Fitting an antibody Fv to the UPF0235 protein DRP83_01880

This site poses a problem of mixed chemistry. Its strands and loops set small hydrophobic side chains among serines, glycines and neighbouring opposite charges, so a binder must cover nonpolar surface without leaving polar groups unpaired. The target is the UPF0235 protein DRP83_01880 from a Planctomycetota bacterium, possibly one domain of it.

Target sequence: MKDIDKLDIRDVPGGAVVAVKVTANSSRDKVLGVLGGALKIATATAPERGRANRAIAEILARSLGVSRRDVAVSAGLTSPHKEFTVSGISAGWLREKLEQV

Starting Fv: VH: EVQLQESGPSLVKPSQTLSLTCSVTGDSVTGRGWSWIRKFPGNKLEYMGYIIIDGDTYYHPSLKSRISITRDTSKNQHYLQLSSVTTEDTATYYCANFWGDYWGEGTLVTVSA VL: DIVLTQSPATLSVTPGDSVSLSCRASQSVSNFLHWYQQKSHESPRLLIKYASILDSGIPSRFSGSGSGTDFTLSINSVETEDFGMYFCQQARKNPVTFGGGTKLEIK

The two are predicted to dock like this:
């Protein structure tokens, strides 16, 4: 993935936090790349906060090869500018895995 | 469904090593982060430490010289070892995934002469 | 270590009452504050993650609020199955720490 070194990822206890920018009402669910320090993710799901957040967590889980239950929105519940926390991994692991997407 | 089950001794003598096993079913032991938490008499919880997917560990500073968390892929288990125990280590011990949405049933370990 | 102070230590209520439980952190944990329930003879159960997000399968009568150092767990219309211990946990900074708990008991 292009510009992965610019992605805002930080360690927290037992996991890592990644900045995400959401584009709802897209034609499909897809990781689009890095822009402005955030991981851009498109979803076909409506922009209603709870539905979009669950869809983004699922996209991240599939892209990273981790359980959906290990991915959660942790900031920006009602904003297109969000943080997601992935448990059980390090920031370095997360960056390496996303580089391969 | 993910299930966790602790096993090991219920009674350990002071100065011995406490060894507990967490058996994992419904998931791979290398596919998630895993934690050990204990509950002391009086309802105080302590997050003892965890192991993440790549095998790195974190231990509570007060335990760092005595604790080891490891895993065995072939048995799909992870383990707690706590050396040089004292009566202050008497507690109910839980294994859990890091976020704590799956917990074992817990096992009471008494440290007594 | 980040100390979490829960209050009150015990809360005696009648089913149907609405209650709030407090958790105060010794330094900011942002929203990395989680709530657990532990009933007698059971393992802890995650209720709320990241201050305000209900875990899957948790009844909507539970809610969480707060950020930084001051957090609240609210139960709207307490049911008989809700009695037990409630713990907050911060996961902002190692070591991960728990509060001392609030016991919710029948009046």
């Amino acid at each position: 993935m292009k510009d992965i070194d610019k992605l805002d990822i930080r360690d927290v206890p037992g996991g890592a936090v990644v900045a995400v920018k959401v584009t709802a009402n897209s034609s499909r669910d897809k990781v689009l790349g890095v822009l402005g320090g955030a991981l851009k993710i498109a979803t076909a799901t409506a922009p209603e906060r709870g539905r979009a957040n669950r869809a983004i967590a699922e996209i991240l889980a599939r892209s990273l090869g981790v359980s959906r239950r290990d991915v959660a929105v942790s900031a920006g519940l009602t904003s297109p500018h969000k943080e997601f926390t992935v448990s059980g991994i390090s920031a370095g692991w997360l960056r390496e895995k996303l580089e391969q997407v | 469904e993910v299930q966790l089950q602790e096993s090991g001794p219920s009674l350990v003598k002071p100065s011995q090593t406490l060894s507990l096993t967490c058996s994992v079913t419904g998931d791979s032991v290398t596919g998630r982060g895993w934690s050990w938490i204990r509950k002391f008499p009086g309802n105080k919880l302590e997050y003892m430490g965890y192991i993440i997917i790549d095998g790195d560990t974190y231990y509570h500073p007060s335990l760092k010289s005595r604790i080891s968390i490891t895993r065995d892929t072939s048995k799909n288990q992870h383990y707690l070892q706590l050396s040089s125990v004292t009566t202050e280590d008497t507690a109910t011990y839980y294994c859990a995934n890091f976020w704590g949405d799956y917990w074992g049933e817990g096992t009471l370990v008494t440290v007594s002469a | 270590d980040i100390v979490l102070t829960q209050s009150p230590a015990t809360l005696s209520v009648t089913p149907g009452d609405s209650v709030s439980l407090s958790c105060r952190a010794s330094q900011s944990v942002s929203n990395f504050l989680h709530w657990y329930q532990q009933k007698s003879h059971e393992s802890p159960r995650l209720l709320i993650k990241y201050a305000s997000i209900l875990d899957s399968g948790i009844p909507s009568r539970f809610s969480g609020s707060g950020s930084g150092t001051d957090f609240t767990l609210s139960i709207n219309s307490v049911e008989t199955e809700d009695f037990g211990m409630y713990f907050c946990q911060q996961a902002r900074k190692n070591p991960v720490t728990f509060g001392g708990g609030t016991k919710l008991e029948i009046k």

Structures and outcomes here are all computational: prediction, not an assay, decides each verdict. Binder residues carry H: or L: for the heavy or light chain, numbered sequentially along each, and target residues have no prefix. Each candidate is built on and compared with the current lead, initially the starting Fv.

Candidate 1 combines H:G33Q in CDR-H1 with H:N97D in CDR-H3. The glycine grazes G88, and the asparagine grazes D70. Predicted affinity decreases sharply, and no reliable pose emerges. Glutamine may lack room, or aspartate may be repelled by D70.

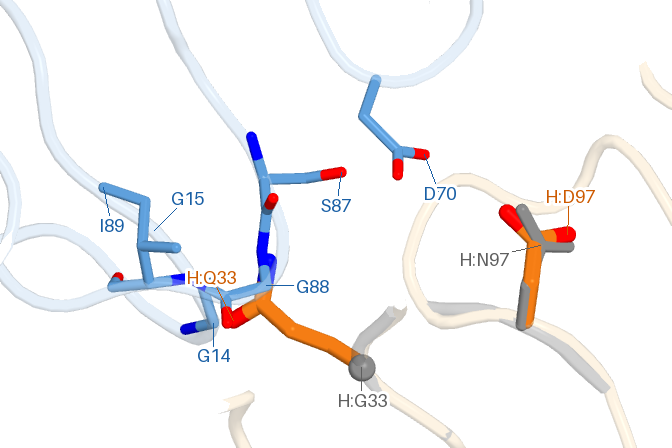
H:G33Q and H:N97D, laid onto the earlier pose near G14, D70 and G88, with old side chains gray, new ones orange and target residues blue. Throughout, dashed lines are the polar contacts of just the one model drawn; only those that persist from model to model count as bonds in the text.

Candidate 2 pairs H:I53V with L:V96F. In CDR-H2, H:I53 rests against G88 and I89 and makes a backbone-to-backbone hydrogen bond with G88; L:V96 in CDR-L3 lies against P13. The pair is predicted to be very harmful. With no dependable complex to inspect, lost packing from valine and crowding from phenylalanine both remain possible.

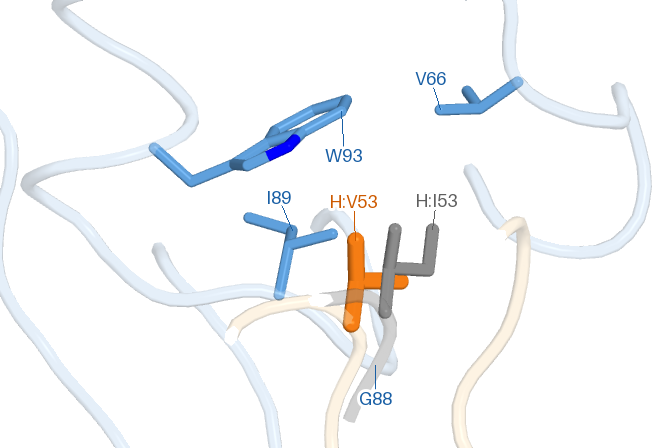
H:I53V beside V66, G88, I89 and W93.

Candidate 3 carries H:R32N and L:R92I. H:R32 in CDR-H1 forms a salt bridge with D70 and a hydrogen bond with S67, while L:R92 only brushes P13. Predicted affinity falls steeply, and the binder cannot be placed with confidence. Losing the partner for D70 is a plausible cause, though the light-chain substitution may contribute.

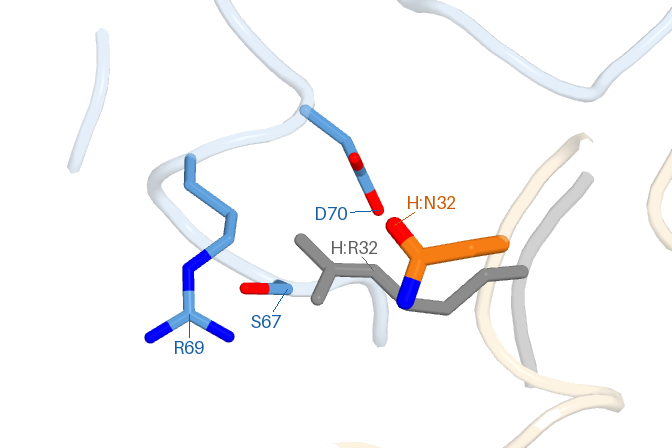
H:R32N beside S67, R69 and D70.

Candidate 4 introduces H:D54E in CDR-H2 and L:K93A in CDR-L3. The aspartate scarcely reaches S90 and W93, and the lysine scarcely reaches P13. Predicted affinity increases, making this the current lead. H:E54 hydrogen-bonds to the backbone and side chain of S90 and leans on W93, while L:A93 stays marginal. An extra methylene probably brings the carboxylate within reach, although neither substitution is tested alone.

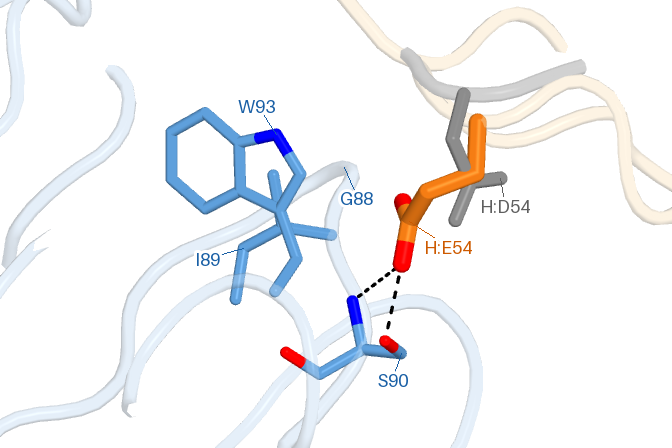
H:D54E beside G88, I89, S90 and W93.

Candidate 5 makes H:G31S, at a CDR-H1 position in faint contact with D70. The substitution is predicted to be harmless but brings no gain, and it is not kept. Serine is just as peripheral, so its hydroxyl apparently finds no useful target partner.

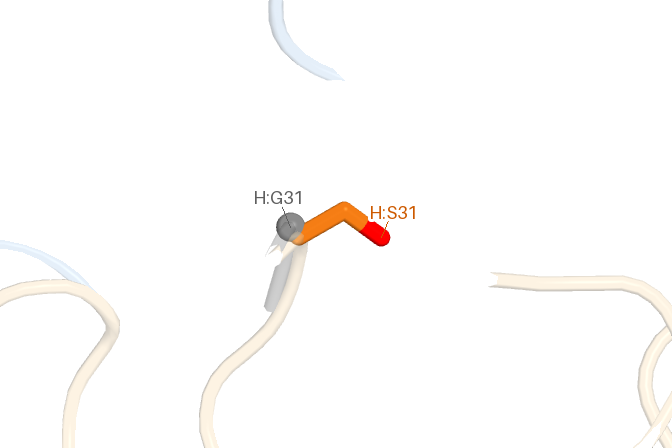
H:G31S, with no target residue close enough to draw.

Candidate 6 joins H:R32M to H:Y50V. The arginine pairs with D70; the CDR-H2 tyrosine covers P13 and G14 and hydrogen-bonds to the G14 backbone. A large decrease in predicted affinity follows, with no trustworthy pose. Methionine, like asparagine earlier, cannot supply a positive charge, and valine offers less surface than a ring. Either loss could matter.

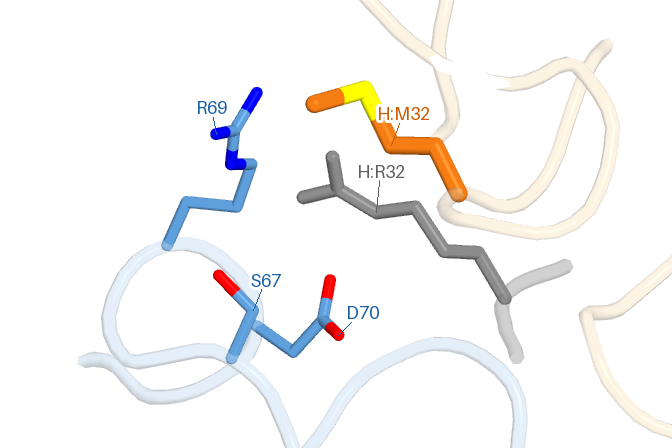
H:R32M beside S67, R69 and D70.

Candidate 7 tries H:G33L and H:I53L, replacing the glycine that skims G88 and the isoleucine that holds G88 and I89. Together they are predicted to be very harmful. H:L33 now presses on G14 and G88, but H:L53 loses I89 and the backbone hydrogen bond. H:R32 leaves D70 and sits near the like-charged R69, which gains a salt bridge to H:D27. Bulk at H:33 may push the loops out of register, which would also fit the glutamine result.

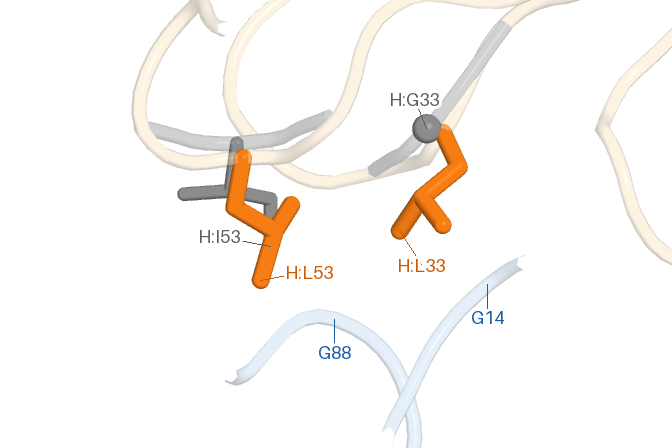
H:I53L and H:G33L near G14 and G88, with the old binder laid onto the new pose.

Candidate 8 alters CDR-L2 with L:Y50D and L:S56Y. The tyrosine lies across A72, S74 and T85, whereas the serine has no persistent contact. Predicted affinity decreases greatly. L:D50 retains only S74, and L:V96 slips off P13. L:Y56 gains a hydrogen bond to R68 and contact with R69, but these seem not to repay the loss of a ring over the strands.

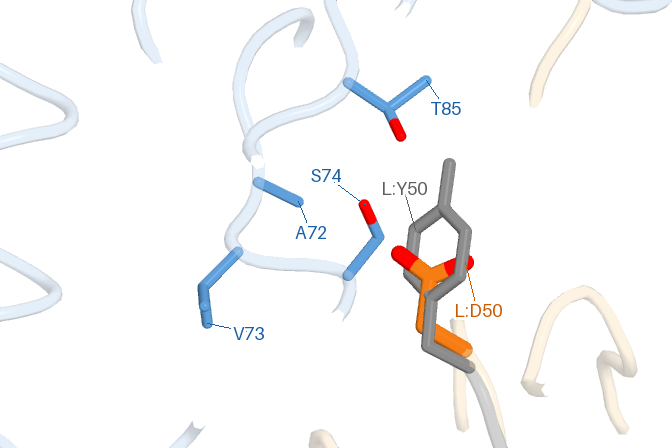
L:Y50D beside A72, V73, S74 and T85.

Candidate 9 combines H:I53L with L:N94Y. The isoleucine sits on G88 and I89, and the CDR-L3 asparagine on P13. Predicted affinity decreases. Both replacements preserve their contacts, including the backbone bond to G88, but H:Y50 loses P13. The added ring may compete for that proline, or leucine may fit less well; the contacts do not settle it.

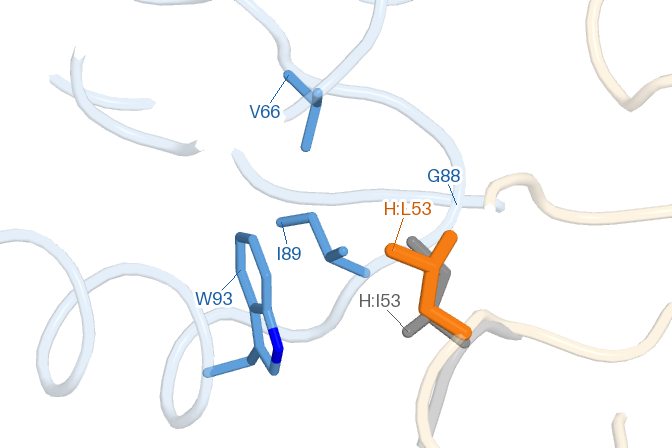
H:I53L beside V66, G88, I89 and W93.

Candidate 10 brings in L:N31L in CDR-L1 and L:A91L in CDR-L3. In the current lead, the asparagine makes only glancing contact with S74 and A75, as does the alanine with P13. The pair is predicted to be helpful and becomes the current lead. L:L31 settles against S74 and L77, and L:L91 remains marginal. L:F32 gains S74 and H:E54 packs against S90, although L:V96 loses P13 and H:D101 approaches the like-charged D70. Hydrophobic burial beside L77 is the likeliest benefit, but it is not isolated.

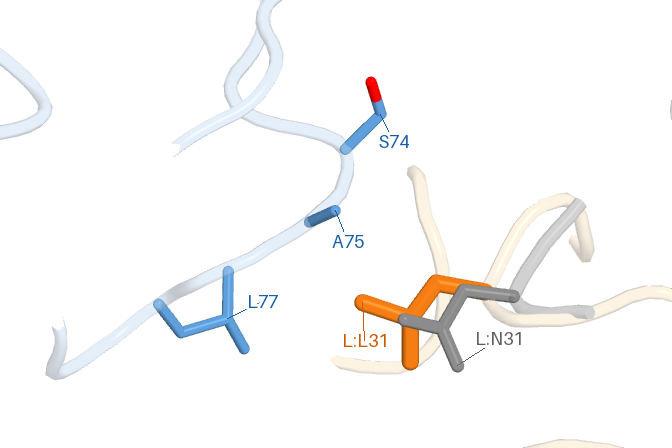
L:N31L beside S74, A75 and L77.

Candidate 11 couples H:I53L, again at G88 and I89, with L:K49V, replacing a framework lysine that hydrogen-bonds to the R69 backbone. Predicted affinity drops a long way. H:L53 keeps its contacts and adds W93, but L:V49 has no lasting contact, and H:W99 loses D70, V71 and T85. Removing the lysine may unsettle this region, though leucine at H:53, which appears only in losing candidates, could share the blame.

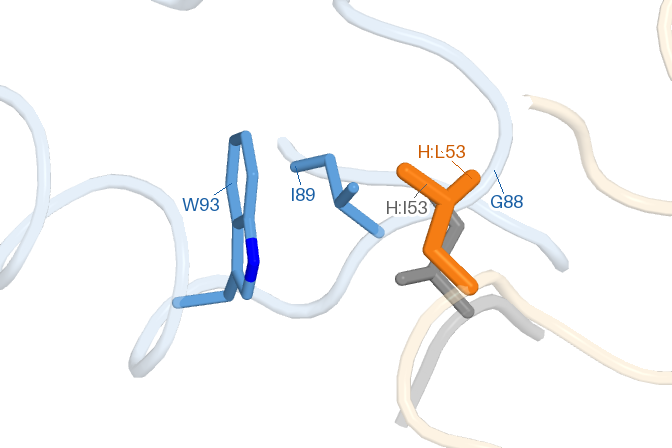
H:I53L beside G88, I89 and W93.

Candidate 12 contains H:E54Y and L:S56D. The glutamate hydrogen-bonds to S90 and rests on W93; the serine now just brushes R69. The combination is predicted to be very harmful and yields no credible pose. Tyrosine probably cannot reproduce the carboxylate's fit to S90, but the new aspartate's role is unknown.

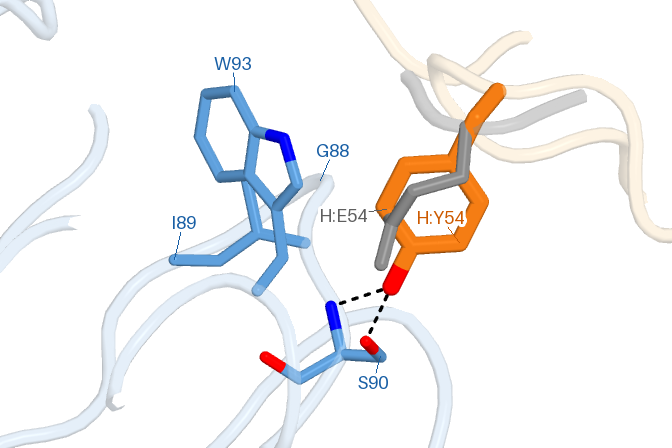
H:E54Y beside G88, I89, S90 and W93.

Candidate 13 makes H:Y50F and reverts L:L91A. The tyrosine covers P13 and G14 and bonds to the G14 backbone, while the leucine hardly meets P13. Predicted affinity is essentially unchanged, so the current lead stands. H:F50 keeps the packing without the hydrogen bond, L:A91 stays peripheral, and nearby contacts shuffle, with L:L31 trading S74 for A75. Unless the effects cancel, the ring matters more than its hydroxyl, and L:L91 contributes little.

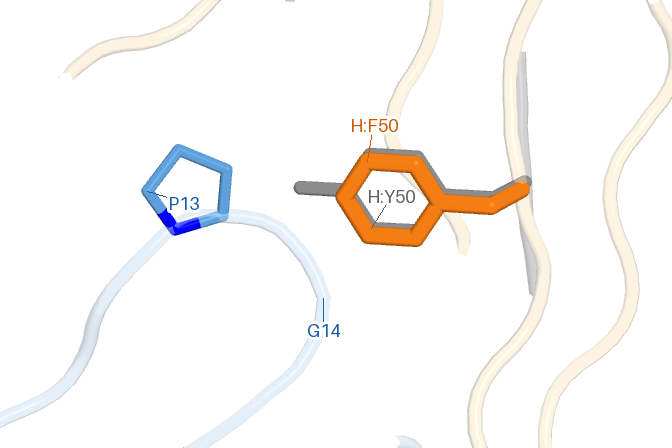
H:Y50F beside P13 and G14.

Candidate 14 tests L:Y50R alone, replacing the ring over A72, S74 and T85. Predicted affinity decreases sharply. Arginine keeps A72 and S74 and hydrogen-bonds to the V73 backbone, but loses T85. L:F32 also comes off V12 and V17, and L:K49 loses its bond to R69. Taken with the aspartate result, this suggests that the patch prefers a broad, uncharged ring that also supports its neighbours.

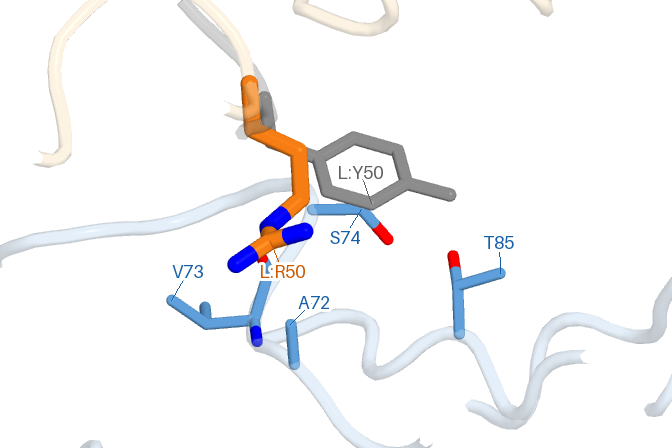
L:Y50R beside A72, V73, S74 and T85.

Candidate 15 makes L:L91I, at the fringe of P13. The swap is predicted to be neutral and is not kept. Isoleucine is equally remote, consistent with a position that scarcely distinguishes among the aliphatic residues tried.

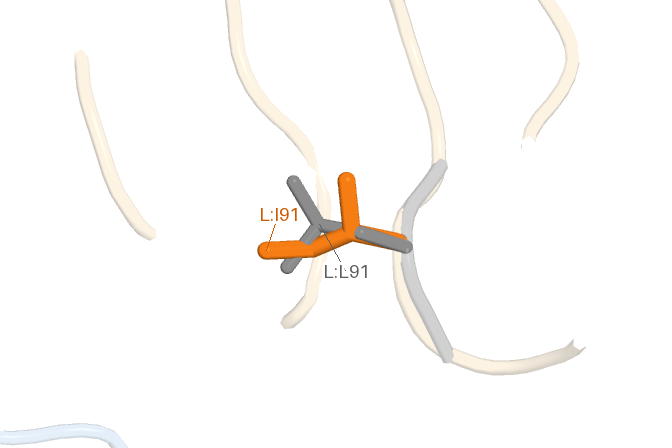
L:L91I, with no target residue close enough to draw.

Candidate 16 introduces H:W99N in CDR-H3, where tryptophan spreads over R69, D70, V71, A72, T85 and S87. Predicted affinity increases, and this becomes the current lead. Asparagine gives up that packing and hydrogen-bonds to the R69 backbone. H:E54 gains I89 and L:F32 gains T85, while L:K49 loses its R69 bond and L:I53 loses V73. A smaller polar group may suit this partly charged surface and let the neighbouring loops settle, so broad contact need not mean favorable contact.

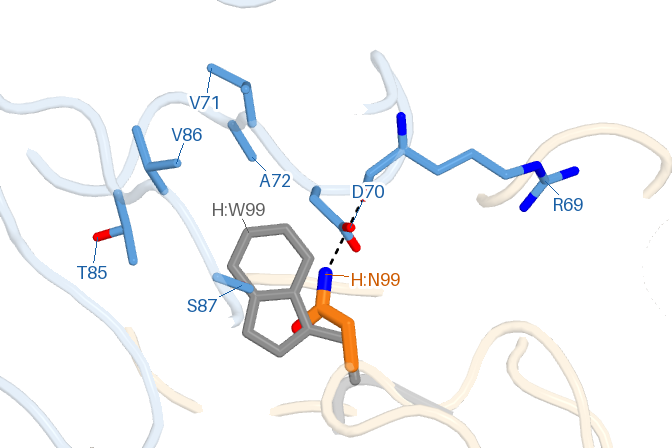
H:W99N beside R69, D70, V71, A72, T85 and S87.

Candidate 17 lengthens that R69-bonded amide with H:N99Q. Predicted affinity holds about level, and asparagine stays. Glutamine keeps the backbone bond and adds a hydrogen bond and packing with S87. The shared bond to R69 may be what counts; the contacts do not explain why the additions bring no gain.

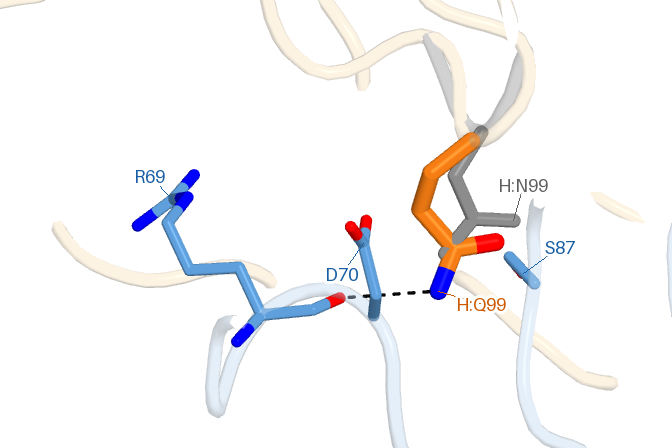
H:N99Q beside R69, D70 and S87.

The best design overall is candidate 16, which carries H:D54E, H:W99N, L:N31L, L:A91L and L:K93A. Its predicted affinity is far above that of the starting Fv, and its interface is modelled with confidence.

Final Fv: VH: EVQLQESGPSLVKPSQTLSLTCSVTGDSVTGRGWSWIRKFPGNKLEYMGYIIIEGDTYYHPSLKSRISITRDTSKNQHYLQLSSVTTEDTATYYCANFNGDYWGEGTLVTVSA VL: DIVLTQSPATLSVTPGDSVSLSCRASQSVSLFLHWYQQKSHESPRLLIKYASILDSGIPSRFSGSGSGTDFTLSINSVETEDFGMYFCQQLRANPVTFGGGTKLEIK

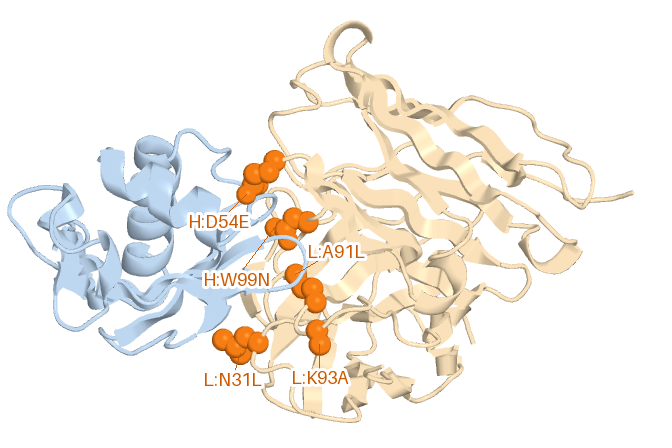
The whole final complex, with the target pale blue, the binder pale orange and side chains that differ from the start as orange spheres.

Around the target's charged loop, the predictions favor matched polar partners: arginine at H:32 for D70, and an amide rather than tryptophan at H:99 for the R69 backbone. In the final model, H:D101 and L:D55 also form salt bridges with R69, and H:Y102 rests against it. Along G88 to W93, they favor isoleucine at H:53, with its backbone bond to G88 and H:I52 alongside, and glutamate at H:54 to reach S90.

On the less polar surfaces, they favor an aromatic ring at H:50 over P13 and G14, next to H:F98, and tyrosine at L:50 across A72, S74 and T85. L:F32 covers V12 and V17, and leucine suits L:31 beside L77. H:31 and L:91 tolerate the modest changes tried.

The clearest thing to avoid is charge in place of the L:50 ring. The predictions also disfavor enlarging H:G33, neutralizing H:R32 or L:K49, replacing H:I53, putting tyrosine at H:54, and adding rings at L:94 or L:96, though each of these warnings rests on paired substitutions.